Reading a nanobody interface on a bacterial copper-binding protein

The surface this nanobody covers is a helical face of a bacterial four-helix bundle copper-binding protein. Alanines and a methionine offer nonpolar contact there, among aspartates, a lysine and arginines that carry charge.

The target sequence is: MTTNQFQSCIDACYACAATCDTCASACLKEDDVKMMANCIALDIDCAEICRLAAGFMARGSKLASAICQACADVCEACADECAKHEAQHCKDCAAMCRRCAQECRSMSGGGRGQGQSMQGQQAGIH

The starting binder sequence is: EVQLVESGGGLVQAGGSLRLSCAASGFTVYTRVMDWYRQAPGKQRVVVASIIRNGITLYSNSVKGRFTISRDNAKNTVYLQMNSLKPEDTAVYYCAAIDPLDKDMETDYWGQGTQVTVSS

This is the structural model for those sequences.
Amino acid sequence: MTTNQFQSCIDACYACAATCDTCASACLKEDDVKMMANCIALDIDCAEICRLAAGFMARGSKLASAICQACADVCEACADECAKHEAQHCKDCAAMCRRCAQECRSMSGGGRGQGQSMQGQQAGIH
Amino acid sequence: EVQLVESGGGLVQAGGSLRLSCAASGFTVYTRVMDWYRQAPGKQRVVVASIIRNGITLYSNSVKGRFTISRDNAKNTVYLQMNSLKPEDTAVYYCAAIDPLDKDMETDYWGQGTQVTVSS
């Protein structure tokens, strides 16, 4: 079985999309749904862009790096918002989004990632 | 006092298997992102496997399909089952715990490492 060179990031993005969709659904069931509105909106945004980024990478698109930069930004914003809430589904979502953002940053760094989940070079060159 | 203690490393022939264990004390492993890292001689430490607090597992491209990370919450222990080992898997393997709510995802705690050597 041949592994796509971006497979770790693809896997993280699909897992993140599923986790964010789960979190959005769980947020709608909270007693104070209005308090969860910002979290829900970001969960939906994050799930959408993660699926998009995974698709670009799976196809080997030359534009994957650009999408992954945006995906990392959205994942970080989603994680920041979800981390504000005590619900377990929010904590789980924040954790997945943070890891996914790291994967996307490593992929979009022009192949120089920080060495988190990729076989990469040292950070801090330049 | 927080401790991560790795065990299970050693010398193995290519194609062989090893199971690494990481016993945690002072915190509960399911509340953290738990990683296995490895550092080959002269190389940077890199993550090879992760288990997220909701149980999702992620792997580096170099080990996917050969390594399996798992967690036993009752024993507060994380494992790395390493199958189909190759000489390039030779490294010191470290268990790491990361607070997933930390924006920087910096590792809170490191184990001291266990050597894995794969001979041809």
């Amino acid at each position: 079985m041949t592994t796509n060179q971006f497979q770790s990031c693809i896997d993280a993005c699909y897992a993140c999309a599923a986790t964010c969709d789960t979190c959005a659904s769980a947020c709608l069931k909270e007693d104070d749904v209005k308090m969860m509105a910002n979290c829900i909106a970001l969960d939906i945004d994050c799930a959408e862009i993660c699926r998009l980024a995974a698709g670009f990478m799976a196809r080997g698109s030359k534009l994957a790096s650009a999408i992954c930069q945006a995906c990392a930004d959205v994942c970080e914003a989603c994680a920041d918002e979800c981390a504000k809430h005590e619900a377990q589904h929010c904590k789980d979502c924040a954790a997945m989004c943070r890891r996914c953002a790291q994967e996307c940053r490593s992929m979009s760094g022009g192949g120089r990632g920080q060495g988190q989940s990729m076989q990469g070079q040292q950070a801090g060159i330049h | 006092e927080v401790q991560l203690v790795e065990s299970g490393g050693g010398l193995v022939q290519a194609g062989g298997s090893l199971r690494l264990s990481c016993a945690a004390s002072g915190f509960t492993v399911y509340t953290r992102v738990m990683d296995w890292y490895r550092q080959a001689p002269g190389k940077q430490r890199v993550v090879v496997a992760s288990i997220i607090r909701n149980g999702i597992t992620l792997y580096s491209n170099s080990v996917k399909g050969r390594f399996t990370i798992s967690r036993d919450n009752a024993k507060n222990t994380v494992y790395l089952q390493m199958n189909s080992l190759k000489p390039e898997d030779t490294a010191v393997y470290y268990c790491a715990a990361i607070d997933p709510l930390d924006k920087d995802m910096e590792t809170d705690y490191w184990g001291q490492g266990t050597q894995v050597t794969v001979s041809s």

All structures and changes in binding described here are computed rather than measured. Residues are numbered sequentially along each chain, without an antibody numbering scheme. Each mutant is made from, and compared with, the baseline, meaning the best design so far.

What happens when the binder's Asp35 goes to Gln in CDR1, and Asn54 to Tyr in CDR2?

Result: The pair is predicted to destabilize the complex greatly. Asp35 forms a salt bridge with target Arg99, while Asn54 hydrogen bonds to target Thr19 and rests against Asp92. Gln removes the charge and Tyr adds bulk, but the mutant cannot be placed reliably, and neither swap can be singled out.

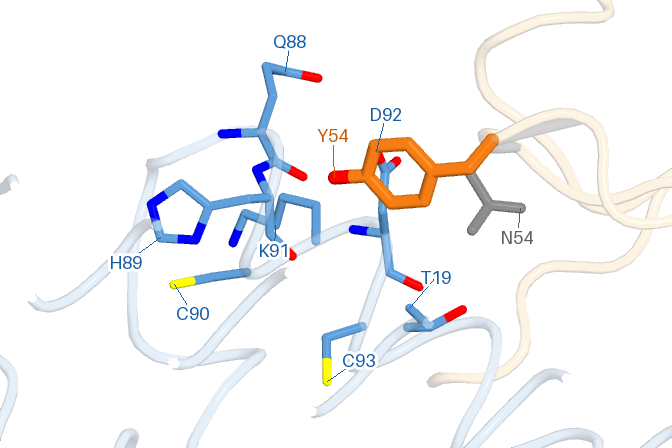
Asn54 to Tyr is laid onto the earlier pose near target Thr19 and Asp92, with the old side chain gray, the new one orange and target residues blue. The close-ups each come from a single predicted structure, whose polar contacts are dashed; the text goes by what most predictions agree on, which may be fewer bonds.

How does Leu101 to Phe in the binder's CDR3 fare?

Result: It is expected to reduce affinity sharply. Leu101 lies against target Ala83, and with Phe no dependable binding arrangement emerges. Both side chains are nonpolar, so the rigid ring may simply be a poor shape for this spot.

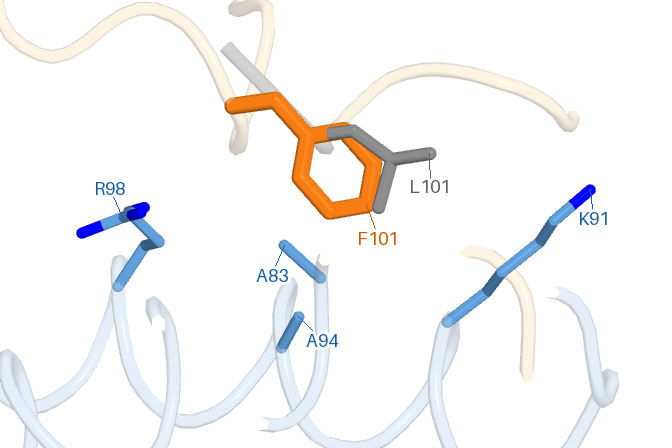
Leu101 to Phe is shown with target Ala83, Lys91, Ala94 and Arg98.

What does Asn54 to Phe do by itself?

Result: This swap is predicted to destabilize the complex severely. Phe cannot supply the hydrogen bond to target Thr19, and would put a large nonpolar ring near the target's charged Asp92. That explanation is an inference, since the mutant's position is uncertain.

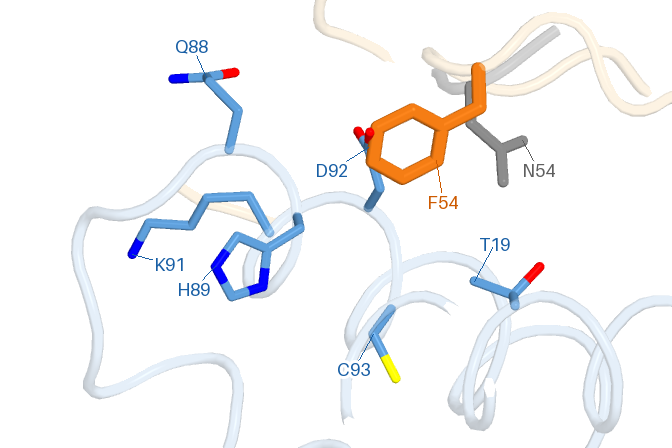
Asn54 to Phe is overlaid on the earlier pose beside target Thr19 and Asp92.

What if the binder takes Asp35 to Ile together with Ser50 to Tyr?

Result: The mutant is expected to reduce affinity greatly. Both original residues hold target Arg99, Asp35 by a salt bridge and Ser50 by a hydrogen bond. The new contacts cannot be modelled with confidence, but Ile cannot pair with a charge and Tyr may crowd the arginine.

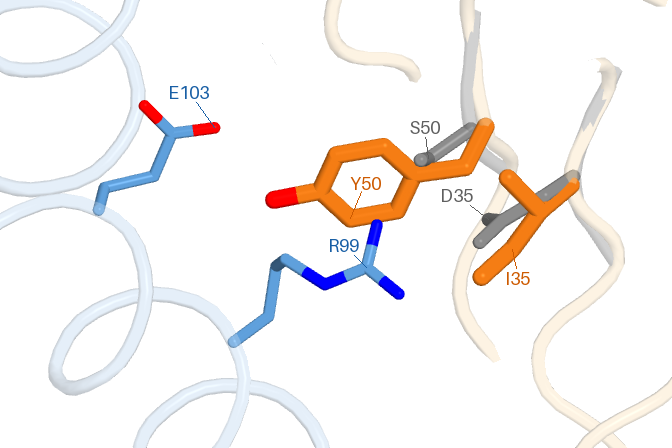
Ser50 to Tyr and Asp35 to Ile are laid onto the earlier pose near target Arg99 and Glu103.

What follows from Arg53 to Ser in CDR2?

Result: The swap is predicted to stabilize the complex, and this mutant becomes the baseline. Arg53 hydrogen bonds to target Gln88, forms a salt bridge with Asp92 and lies along Lys91, Asp92 and Ala95. Ser makes only a hydrogen bond to target Asp92, and the binder shifts. The lost contacts do not explain a gain, though a short, neutral side chain may let the rest of the binder settle better.

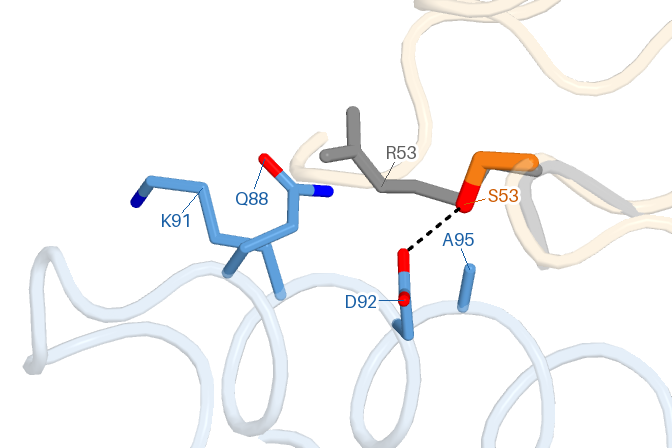
Arg53 to Ser is shown with target Gln88, Lys91, Asp92 and Ala95.

With Ser53 in place, what does Pro100 to Thr do in CDR3?

Result: It is expected to reduce affinity by a wide margin. Pro100 sits against target Ala95 in the starting design, and the Thr mutant has no trustworthy placement. Proline restricts the backbone, so its ring may help shape the loop.

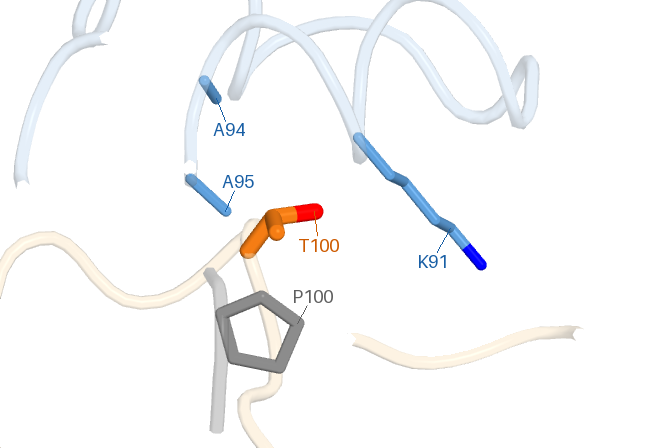
Pro100 to Thr is shown beside target Lys91, Ala94 and Ala95.

How does the complex respond to Ile52 to Phe in CDR2?

Result: Phe is predicted to stabilize it greatly, and joins Ser53 in the baseline. Old and new side chains both touch target Ala95, Met96 and Arg99, but the broad ring probably covers this patch more fully. As the binder moves, its Asn61 meets target Thr3 and its Asp104 gains a backbone hydrogen bond to target Gln102. Binder Ser53, Ile56 and Leu58 let go of target Asp92, Ala15 and Arg99, respectively.

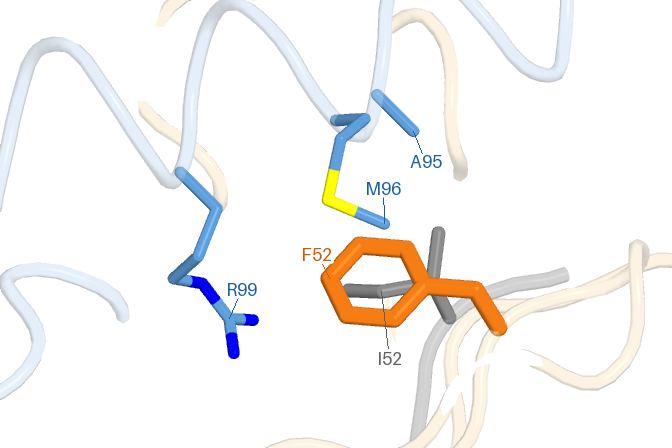
Ile52 to Phe is shown against target Ala95, Met96 and Arg99.

What comes of reversing a CDR3 charge with Glu106 to Lys?

Result: Predicted affinity is about the same, and the baseline stays. Neither side chain keeps a steady hold on the target, which may be why the charge matters little. Binder Tyr37 picks up a contact with target Gln116, to no evident benefit.

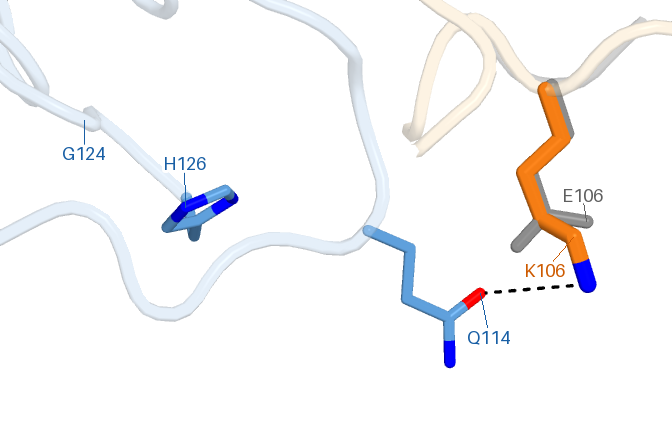
Glu106 to Lys is shown with target Gln114, Gly124 and His126.

What about Pro100 to Ile combined with Asp104 to Ala?

Result: Together they are predicted to destabilize the complex. Ile rests on target Ala95, which Pro only grazes in this baseline. The binder shifts and its Ser53 regains target Asp92, but target Gln102 loses both the backbone hydrogen bond from position 104 and its contact with binder Met105. Either swap could have altered the loop's shape.

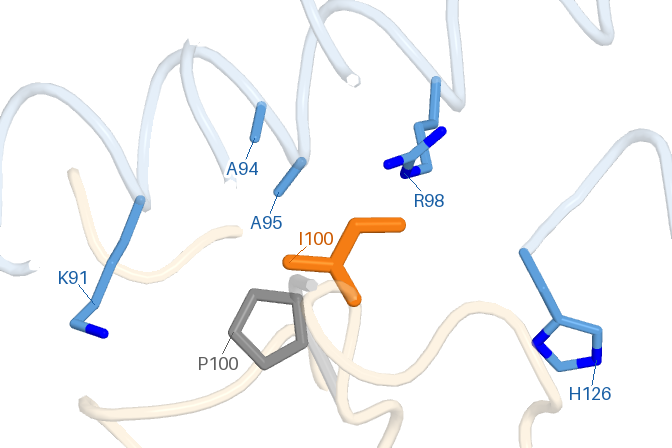
Pro100 to Ile is shown near target Lys91, Ala94, Ala95 and Arg98.

How do Ile98 to Gln and Glu106 to Ser fare together in CDR3?

Result: The modelled stability of the complex is essentially unchanged, and neither swap is kept. Ile98 only brushes target Arg99, and neither new residue finds a lasting partner. In the shifted pose, binder Ile56 regains target Ala15 while binder Asp104 loses its bond to Gln102, changes that may offset each other.

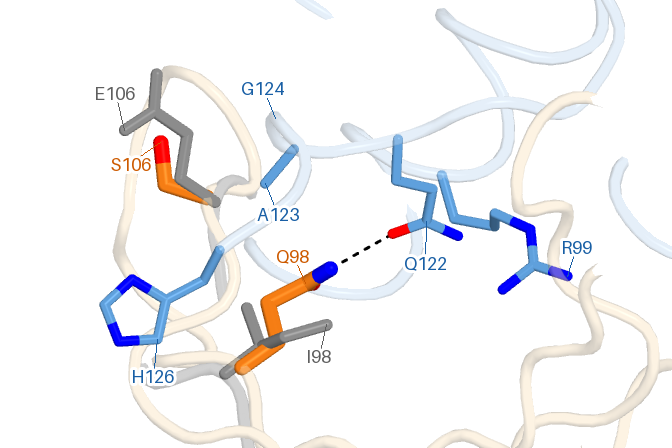
Glu106 to Ser and Ile98 to Gln are shown with target Arg99, Gln122 and His126.

What is the effect of Asn54 to Ile along with Met105 to Arg?

Result: This mutant is expected to reduce affinity steeply. Ile still touches target Thr19 and Asp92 but makes no hydrogen bond. Met105 lies against target Arg98 and Gln102, whereas Arg only skims Gln102 and Gln121, perhaps repelled by the target's arginines. The binder moves, and a salt bridge from its Lys103 to target Asp80 does not make up the difference.

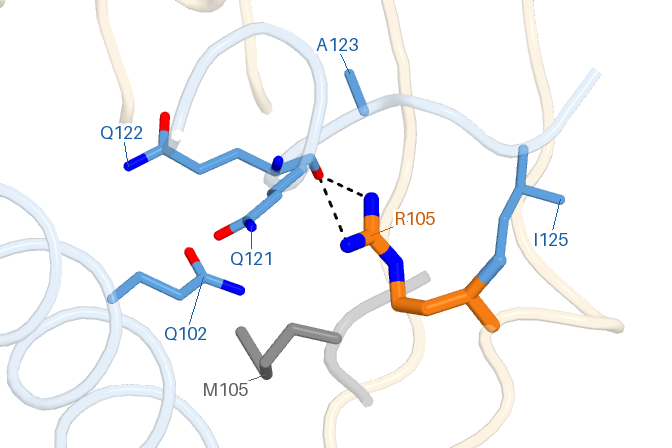
Met105 to Arg is shown near target Gln102 and Gln121, with the old binder laid onto the new pose.

And if Asn54 to Arg is paired with Ile98 to Gln?

Result: The swaps are predicted to destabilize the complex greatly. Arg stays against target Asp92 without forming a salt bridge, and the hydrogen bond to Thr19 disappears. CDR3 also loses contacts with target Arg98 and Gln102 as the binder shifts. Gln98 again has no steady partner and is tolerated in the earlier pairing, so suspicion falls on position 54.

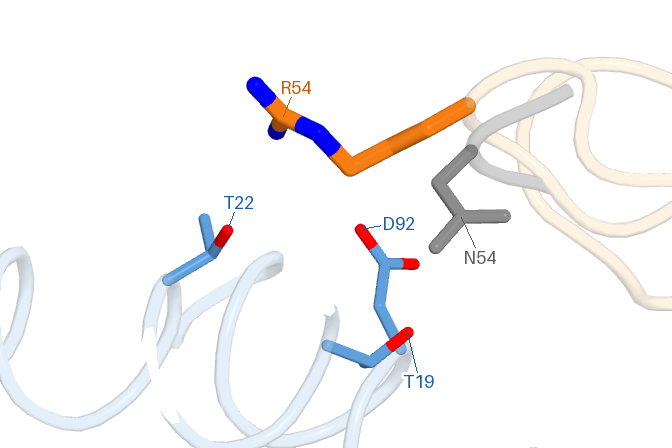
Asn54 to Arg is shown with target Thr19, Thr22 and Asp92.

What happens with Asp35 to Arg and Phe52 to Met?

Result: They are expected to reduce affinity drastically. Arg35 puts a positive charge beside target Arg99, where Asp offers a salt bridge. Met52 keeps target Ala95 and Met96 but no longer touches Arg99. Both swaps thus loosen the hold on the same arginine, and their shares cannot be separated.

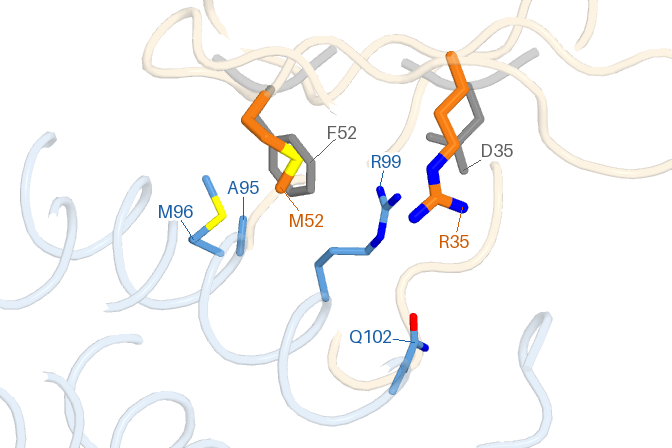
Phe52 to Met and Asp35 to Arg are shown with target Ala95, Met96 and Arg99.

How does the binder fare with only Asn54 to Val?

Result: Val is predicted to destabilize the complex severely. It loses the hydrogen bond to target Thr19 and scarcely reaches Asp92. Since Val is small, excess bulk cannot explain every loss at this position; Asn's combination of compact shape and polarity seems to matter.

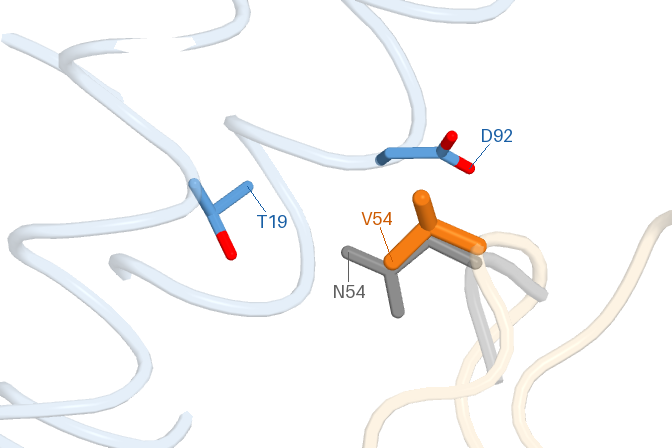
Asn54 to Val is shown beside target Thr19 and Asp92.

What do Tyr30 to Ser in CDR1 and Thr107 to Pro in CDR3 do?

Result: The pair is expected to enhance affinity, and both enter the baseline. Position 30 has no steady target contact before or after, and Pro107 only brushes target Gln116, where Thr has no lasting partner. The contacts do not explain the gain. Proline may stiffen CDR3, but neither swap is tested alone.

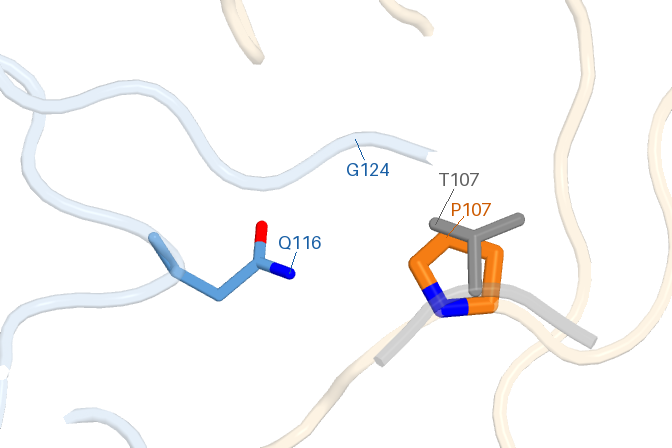
Thr107 to Pro is shown with target Gln116 and Gly124.

What does Met105 to Leu change?

Result: Expected affinity holds roughly level, so Met stays. In this baseline Met touches target Ala95, Arg98 and Gln102 and has a backbone hydrogen bond to Gln116. Leu lies against target Ala95, Arg98 and Arg99, suggesting that a similar nonpolar side chain can do the job.

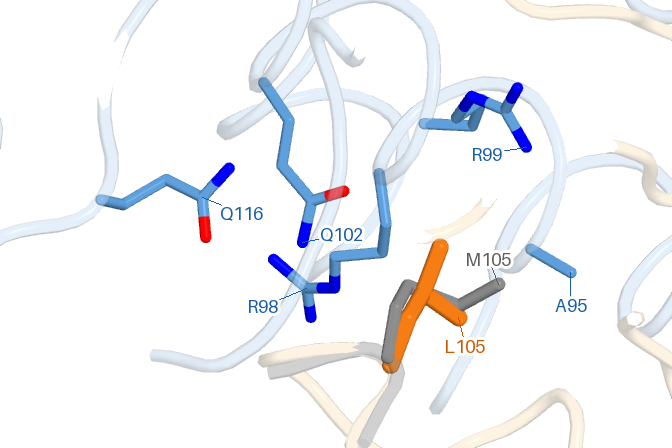
Met105 to Leu is shown among target Ala95, Arg98, Arg99 and Gln102.

How does Met105 to Lys compare with the baseline?

Result: It is predicted to destabilize the complex. Of Met's partners, Lys keeps only target Gln102, plausibly because its charge is unwelcome near Arg98. The binder shifts, its Val47 and Ser60 leave target Met118, and its Asp104 loses the bond to Gln102.

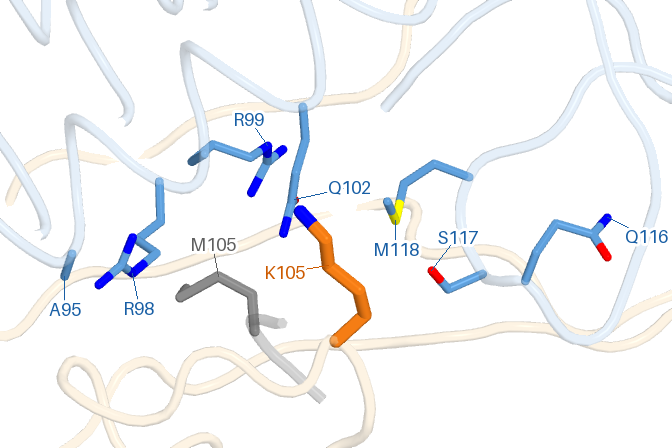
Met105 to Lys is shown with target Arg98, Gln102, Gln116 and Met118.

The best design overall carries Tyr30 to Ser, Ile52 to Phe, Arg53 to Ser and Thr107 to Pro. Together these are predicted to stabilize the complex greatly relative to the start, with a confidently modelled interface.

Its sequence is: EVQLVESGGGLVQAGGSLRLSCAASGFTVSTRVMDWYRQAPGKQRVVVASIFSNGITLYSNSVKGRFTISRDNAKNTVYLQMNSLKPEDTAVYYCAAIDPLDKDMEPDYWGQGTQVTVSS

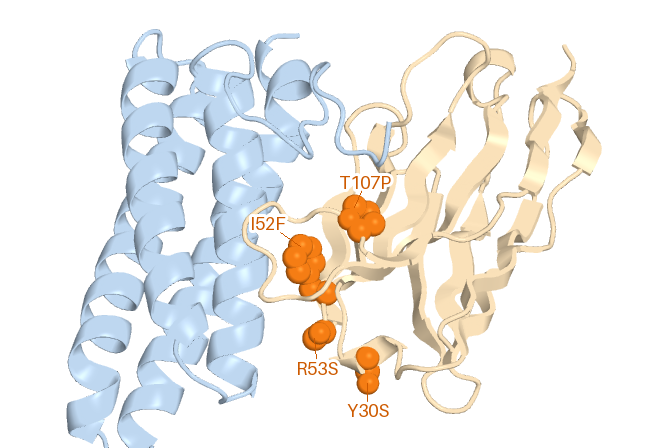
The whole final complex shows the target in pale blue and the binder in pale orange, with side chains that differ from the start as orange spheres.

The predictions favor a binder built around target Arg99 and the neighboring Ala95 and Met96. The binder supplies a negative charge at Asp35, a small hydrogen-bonding group at Ser50 and an aromatic ring at Phe52. Nearby, short Ser is preferred to Arg at 53, and Asn54 outperforms every replacement tried, although in the final model it rests on target Asp92 without the hydrogen bond to Thr19.

In CDR3, the predictions favor Pro100, Leu101 against target Ala83 and Lys91, and nonpolar Met or Leu at 105 against target Arg98, while positions 98 and 106 appear more tolerant. The binder's framework extends the interface, with Lys64 pairing with target Asp11, Tyr37 meeting target Gln116, and Val47 and Ser60 touching target Met118. The changes to avoid are positive charges near the target's arginines, loss of the acid at 35, a Phe ring at 101, and replacement of Asn54 or Pro100.